# Remodelling a Nanobody Interface on the Regulatory Protein RecX

The target was the regulatory protein RecX, in the form of this sequence: MTESTSRRPAYARLLDRAVRILAVRDHSEQELRRKLAAPIMGKNGPEEIDATAEDYERVIAWCHEHGYLDDSRFVARFIASRSRKGYGPARIRQELNQKGISREATEKAMRECDIDWCALARDQATRKYGEPLPTVFSEKVKIQRFLLYRGYLMEDIQEIWRNFAD

The binder was a nanobody, which started as: EVQLQESGGGLVQAGGSLRLSCAASGSLASYEAMGWYRQAPGKQREVVAVIGITGRKIYVDSVKGRFTISRDNAKNTVYLQMNSLKPEDTAVYYCNVDRGPNDDYDEWGKGTLVTVSS

Every structure and binding effect described here was computed, not measured, and any of them could be wrong.

## CDR2 and the edge of CDR1

The first step was G52M, in CDR2. Gly52 has no side chain and made only slight contact with the target's Ala23. The G52M substitution was predicted to compromise affinity for the target severely, so the starting design remained the current lead. The model settled on no reliable placement for Met52. A likely reason is size: a long side chain may not fit where glycine had left room.

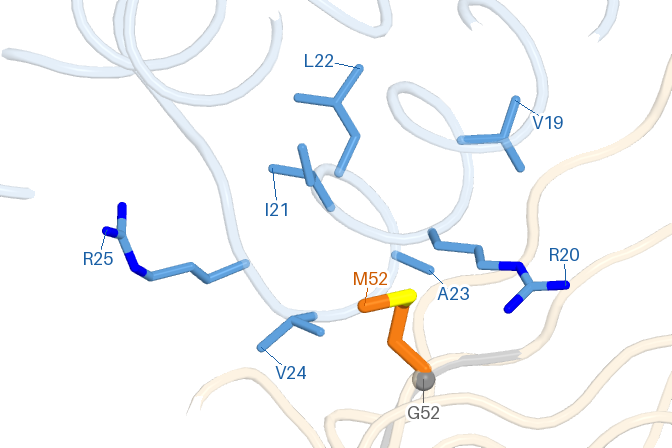
G52M laid onto the earlier design's pose, with the old side chain in gray, the new one in orange and the target's Val19 to Arg25 in blue. These views use one predicted model apiece and draw its polar contacts as dashes; some don't hold up in repeat predictions, and the text doesn't count them.

The second step joined E32Y in CDR1 to V50A in CDR2. Glu32 only grazed the target's Val24, whereas Val50 lay against Val19 and Ala23. It was E32Y + V50A that was being evaluated, and the resulting binder was predicted to be much looser than the current lead, which was kept. No dependable pose emerged. Alanine offers less nonpolar surface than valine, which may have contributed, but the two substitutions were not separated.

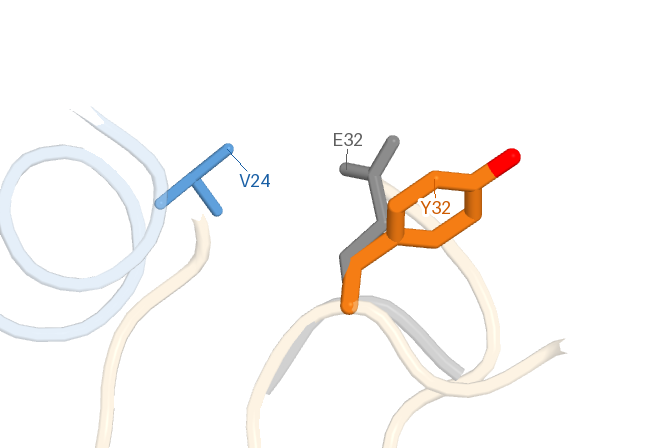
E32Y laid onto the earlier design's pose, with the target's Val24.

Next came I58V + N96W, pairing CDR2 with CDR3. Ile58 packed against the target's Val19, Leu22, Ala23 and Tyr68, while Asn96 lightly touched Arg20. Here was the call for I58V + N96W: binding was predicted to be down, and the lead did not change. The new contacts could not be read with confidence. Valine is smaller than isoleucine and may have filled this nonpolar site less well; the share owed to Trp96 was unclear.

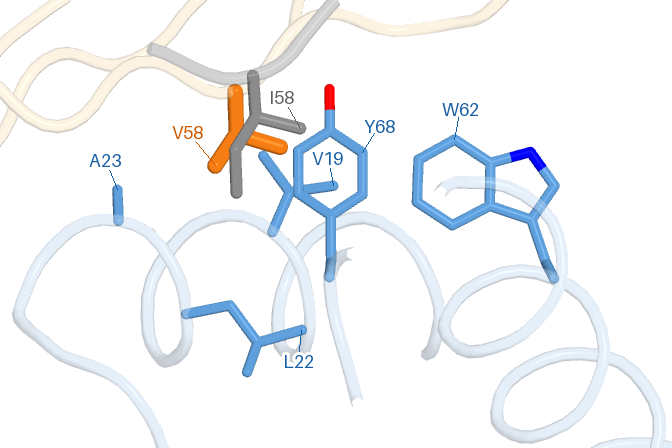
I58V beside the target's Val19, Leu22, Ala23, Trp62 and Tyr68.

E32D + V50P returned to the pair of positions in CDR1 and CDR2. In the lead, Glu32 still brushed the target's Val24 and Val50 still packed on Val19 and Ala23. Introduced into the binder, E32D + V50P gave an affinity that was modelled as badly compromised, and the lead stood. The variant had no trustworthy pose. Proline restricts the backbone, which may have disturbed CDR2, although the accompanying E32D prevents a firm assignment.

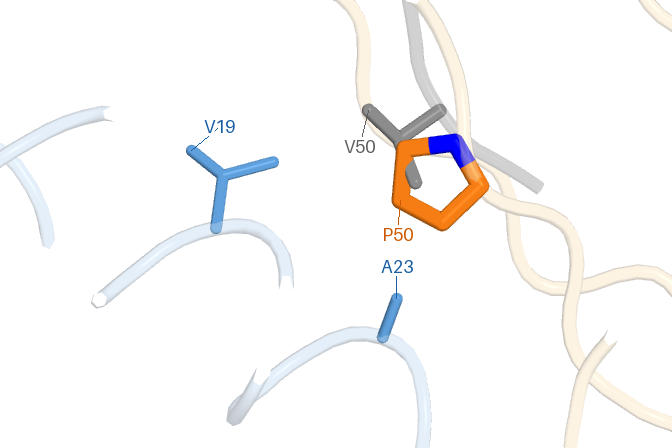
V50P beside the target's Val19 and Ala23.

The following step was G52A, the smallest possible addition of a side chain at a position that had only skimmed the target's Ala23. The G52A variant's affinity probably sank far below that of the current lead, which was retained. Its contacts were again unresolved. Since alanine adds just a methyl group, the prediction suggests that this site has very little spare room.

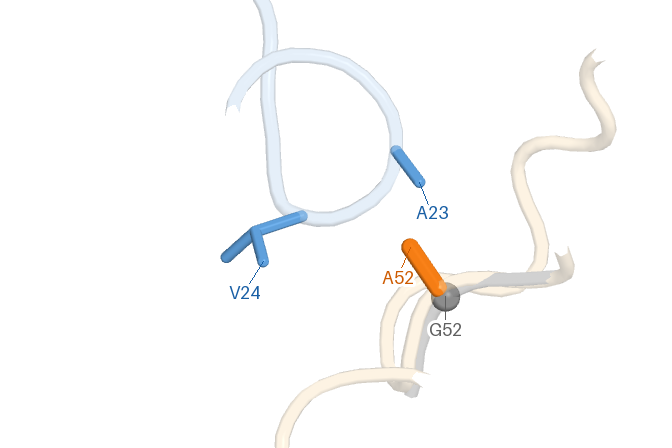
G52A laid onto the earlier design's pose, with the target's Ala23 and Val24.

I58V was then made alone. Ile58 had the same nonpolar surroundings as before: the target's Val19, Leu22 and Ala23, together with Tyr68. The I58V substitution was predicted to compromise affinity for the target, and the lead was left unaltered. The pose remained uncertain, but this step isolated the valine: it was unfavorable even without Trp96. The loss of nonpolar bulk is the likeliest reason.

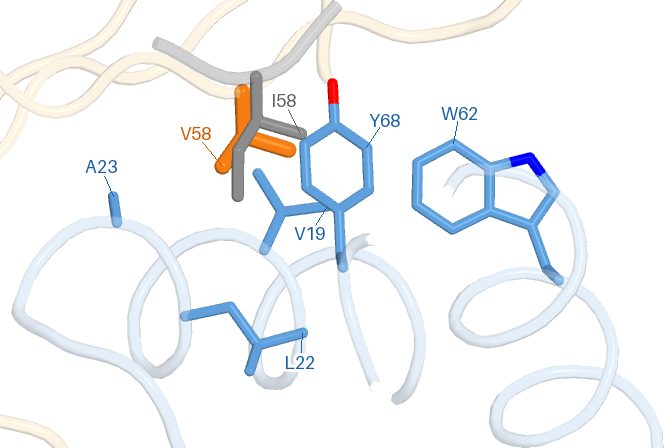
I58V, made alone, beside the target's Val19, Leu22, Ala23, Trp62 and Tyr68.

G52R + Y59R placed two arginines in CDR2. Gly52 had only its faint contact with the target's Ala23, and the backbone of Tyr59 hydrogen-bonded to Tyr68. It was G52R + Y59R that was being evaluated, and the resulting binder was computed to be far looser than the current lead, which therefore stayed. No interface could be assigned with confidence. Arginine is bulky and positively charged, and the target's Arg25 lies nearby, so both crowding and repulsion are plausible.

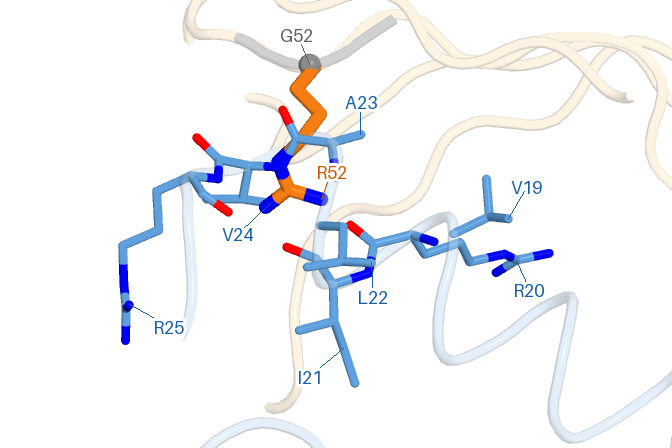
G52R laid onto the earlier design's pose, with the target's Val19 to Arg25.

I58F + N102M changed CDR2 and CDR3 together. Ile58 was packed among the target's Val19, Leu22, Ala23 and Tyr68; Asn102 made marginal contact with Met41. Here was the call for I58F + N102M: binding was predicted to be sharply down, with no change of lead. The model gave no firm pose. Phenylalanine is larger and more rigid than isoleucine and may have been too big for the site, but Met102 could also have contributed.

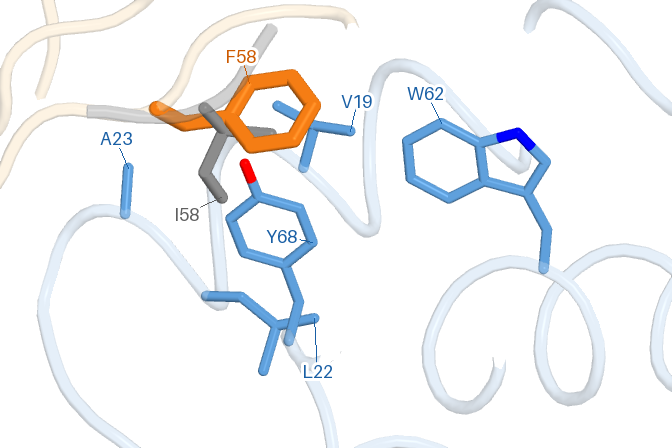
I58F beside the target's Val19, Leu22, Ala23, Trp62 and Tyr68.

## CDR3 at Arg20, and CDR2 again

D98Y lay in CDR3, where Asp98 packed on the target's Arg20 and formed a salt bridge with it. Introduced into the binder, D98Y gave an affinity that was predicted to be conserved, about level with the lead, and it was not carried forward. Tyr98 still packed on Arg20 but no longer had a charge to pair with it. Contact with the aromatic ring may have offset the lost salt bridge.

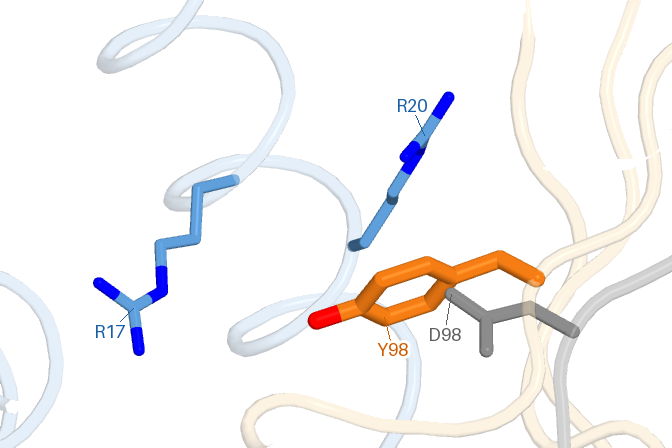
D98Y beside the target's Arg17 and Arg20.

I51Y returned to CDR2, where Ile51 made only weak contact with the target's Ala23. The I51Y variant's affinity probably sank below that of the current lead, which was kept. Tyr51 found no lasting contact. Elsewhere, the binder's Thr54 and Arg56 gained hydrogen bonds to the backbones of Val24 and Arg25, and Val60 packed on Trp62. These gains do not explain the weaker prediction.

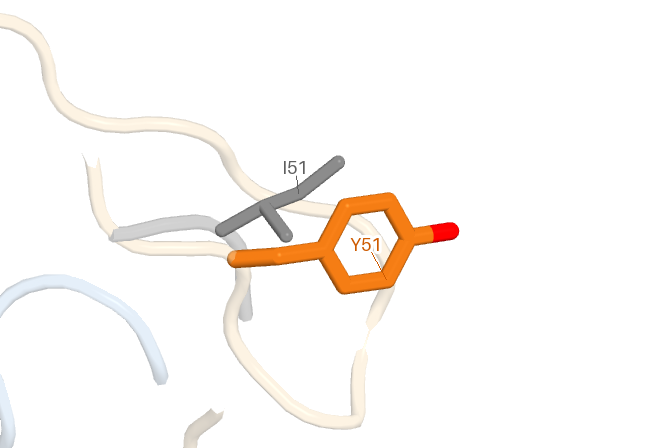
I51Y, with no target residue close enough to be drawn.

I58F was next tested by itself, replacing the isoleucine that packed on the target's Val19, Leu22, Ala23 and Tyr68. The I58F substitution was predicted to compromise affinity for the target heavily, and the lead held. The pose was not reliable, but Met102 was absent this time, so phenylalanine alone was enough for a large predicted loss. With valine also disfavored, the site appears to suit the size and shape of isoleucine.

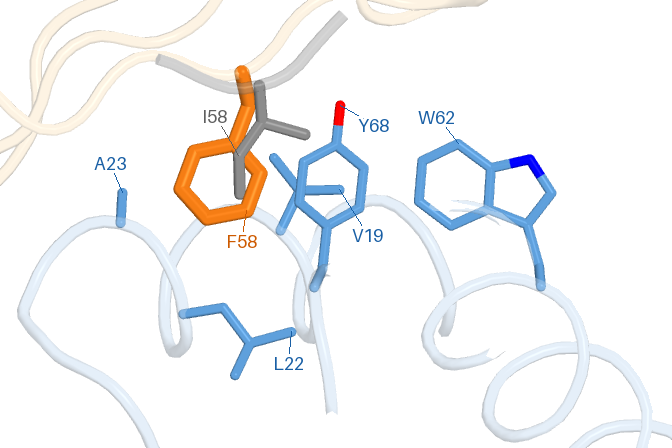
I58F, made alone, beside the target's Val19, Leu22, Ala23, Trp62 and Tyr68.

## CDR1 and CDR3 around Arg20

A33S + D98A joined CDR1 to CDR3. Ala33 lightly touched the target's Arg20, to which Asp98 was bound by packing and a salt bridge. It was A33S + D98A that was being evaluated, and the resulting binder was predicted to be tighter than the running best; it became the current lead. Ser33 still touched Arg20 lightly, and Ala98 packed on it without a charge. The binder's Arg56 gained packing on Asp26, Lys64 a hydrogen bond to the backbone of His66, and Pro101 packing on Arg17, while Val50 lost Ala23. Asp106 still paired with Arg20, which may be why the charge at 98 was dispensable. The two substitutions cannot be credited separately.

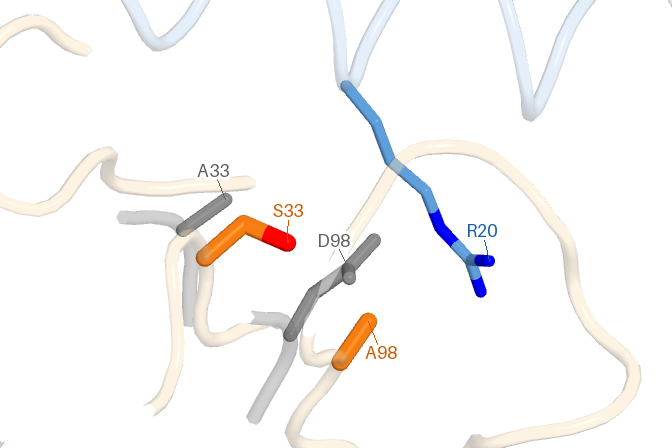
D98A and A33S beside the target's Arg20.

E32I + D106Q was built on this new lead. Glu32 grazed the target's Val24, and Asp106 packed on Arg20 and held it in a salt bridge. Here was the call for E32I + D106Q: binding was predicted to be flat, and the lead was not replaced. Ile32 now packed on Val24, and Gln106 kept a hydrogen bond to Arg20. The binder's Asp103 also formed a salt bridge with Arg20, which may have compensated for the charge lost at 106.

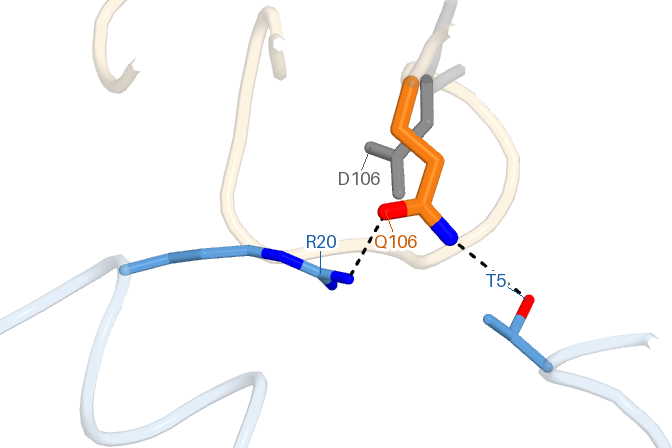
D106Q beside the target's Thr5 and Arg20.

## The tip of CDR3

D103L replaced an acid that, in the current lead, formed a salt bridge with the target's Arg13. Introduced into the binder, D103L gave an affinity that was predicted to be improved, and the variant became the new lead. The pose shifted. Leu103 packed on Arg20, Ile21 and Val24, and its backbone hydrogen-bonded to Arg20. Lys64 lost its bond to the backbone of His66, and Pro101 its packing on Arg17 and Ile21. Leucine's nonpolar surface probably suited Ile21 and Val24 better than a charged side chain would.

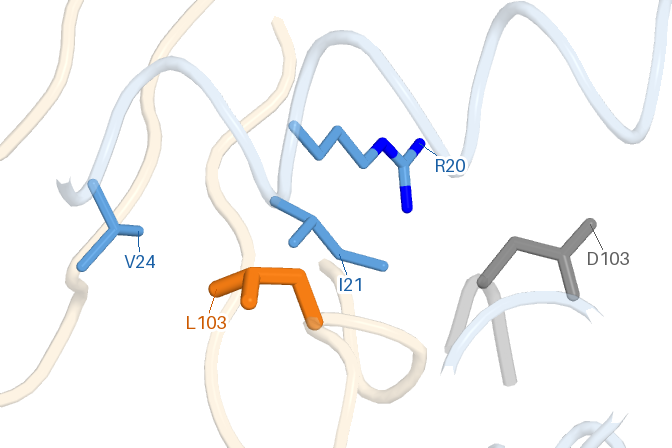
D103L, with the old binder laid onto the new pose, beside the target's Arg20, Ile21 and Val24.

N96T followed, also in CDR3, where Asn96 now hydrogen-bonded to the target's Arg20. The N96T variant's affinity probably rose above the running best, and it was carried forward as the lead. Thr96 itself kept no stable contact. As the pose shifted, the binder's Glu32 packed on Val24, Tyr37 exchanged a hydrogen bond to Arg20 for one to Asp16, and Arg45 moved away from the like-charged Arg8. The benefit therefore seems indirect, and relief of that repulsion may be part of it.

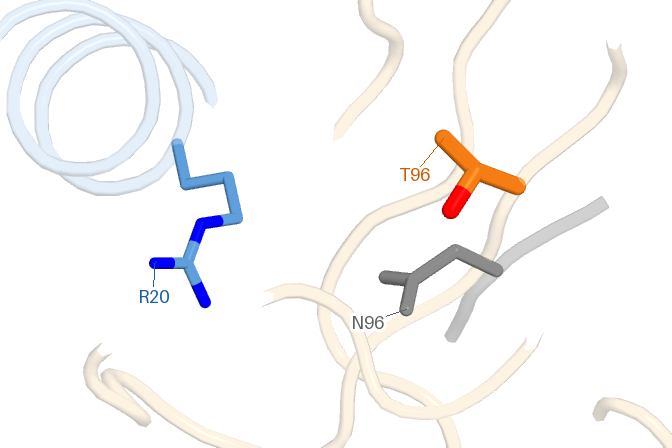
N96T beside the target's Arg20.

N102L altered a neighbor of Leu103. The backbone of Asn102 hydrogen-bonded to the target's Arg20. The N102L substitution was predicted to compromise affinity for the target strongly, so the lead was unchanged. Leu102 packed on Ile21 and Lys35, but the backbone bond was gone. Leu103 lost Arg17, Glu32 lost Val24, and Thr54 lost its hydrogen bond to the backbone of Val24. The new nonpolar contact probably came at the expense of the rest of the loop's arrangement.

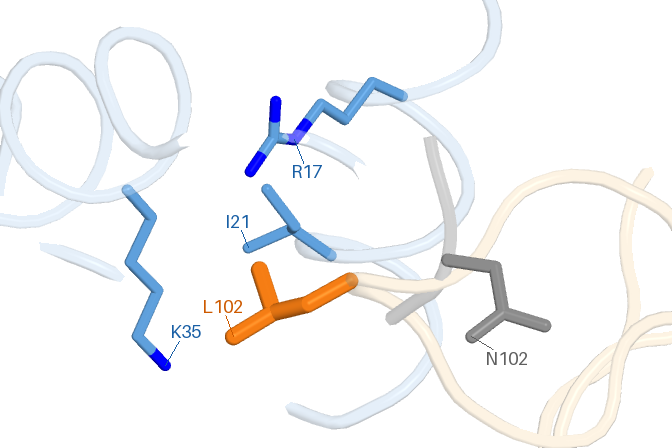
N102L, with the old binder laid onto the new pose, beside the target's Arg17, Ile21 and Lys35.

T96N + D104E reversed the change at 96 and lengthened the acid at 104. Thr96 had no stable contact, whereas Asp104 formed salt bridges with the target's Arg7 and Arg13. It was T96N + D104E that was being evaluated, and the resulting binder was predicted to be looser than the current lead, which was kept. Glu104 packed on Ile40 and Met41 and bonded to Met41 backbone to backbone, but its salt bridges were lost. Arg45 again lay near Arg8. The missing charge pairing is a plausible cause, though Asn96 may share the blame.

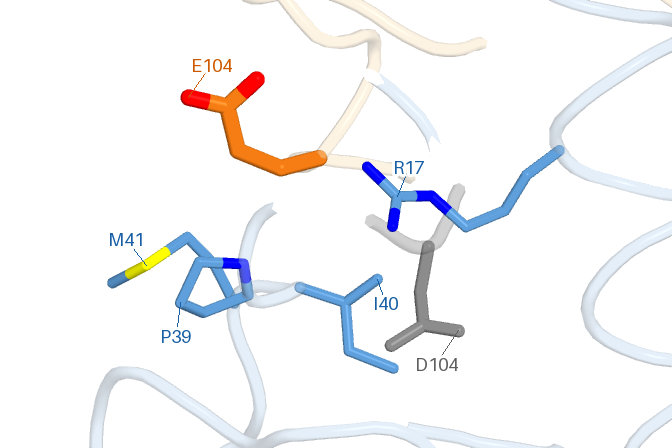
D104E, with the old binder laid onto the new pose, beside the target's Arg17, Pro39, Ile40 and Met41.

The best design overall was thus the one reached with N96T. It carries A33S, N96T, D98A and D103L, and was predicted to bind far better than the start: EVQLQESGGGLVQAGGSLRLSCAASGSLASYESMGWYRQAPGKQREVVAVIGITGRKIYVDSVKGRFTISRDNAKNTVYLQMNSLKPEDTAVYYCTVARGPNLDYDEWGKGTLVTVSS

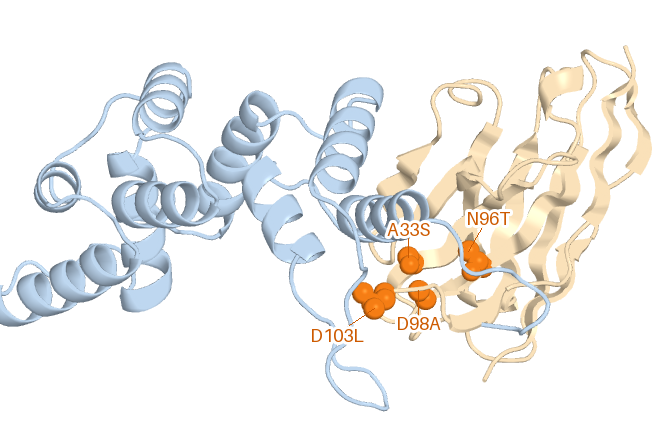
The whole final complex, with the target in pale blue, the binder in pale orange and the side chains that differ from the start as orange spheres.

## What this target wants from a binder

The predictions favor a nonpolar CDR2 side chain of the right size against the target's Val19, Leu22, Ala23 and Tyr68. Isoleucine at 58 served best; valine was worse and phenylalanine much worse. Position 52 is best left as glycine, since every replacement tried there was strongly disfavored, although arginine was tested only alongside Y59R. Tyrosine at 51 is also best avoided. Valine at 50 looks worth keeping, but its replacements always came with changes at 32.

In CDR3, the predictions favor leucine at 103 and aspartate at 104, where it can pair with the target's Arg7 and Arg13. The case for 104 is weaker because D104E was tested only together with T96N. Asparagine at 102 should stay, as leucine there was costly. Threonine at 96 was preferred to asparagine, apparently through the pose and not through contacts of its own.

The target's Arg20 calls for polar or acidic partners, but not at every nearby position. At 98 the charge could be spared, and at 106 glutamine appeared tolerable, at least alongside E32I. Overall, the predictions favor a close nonpolar fit at CDR2, acids placed opposite the target's arginines, and no added bulk where the binder has little room.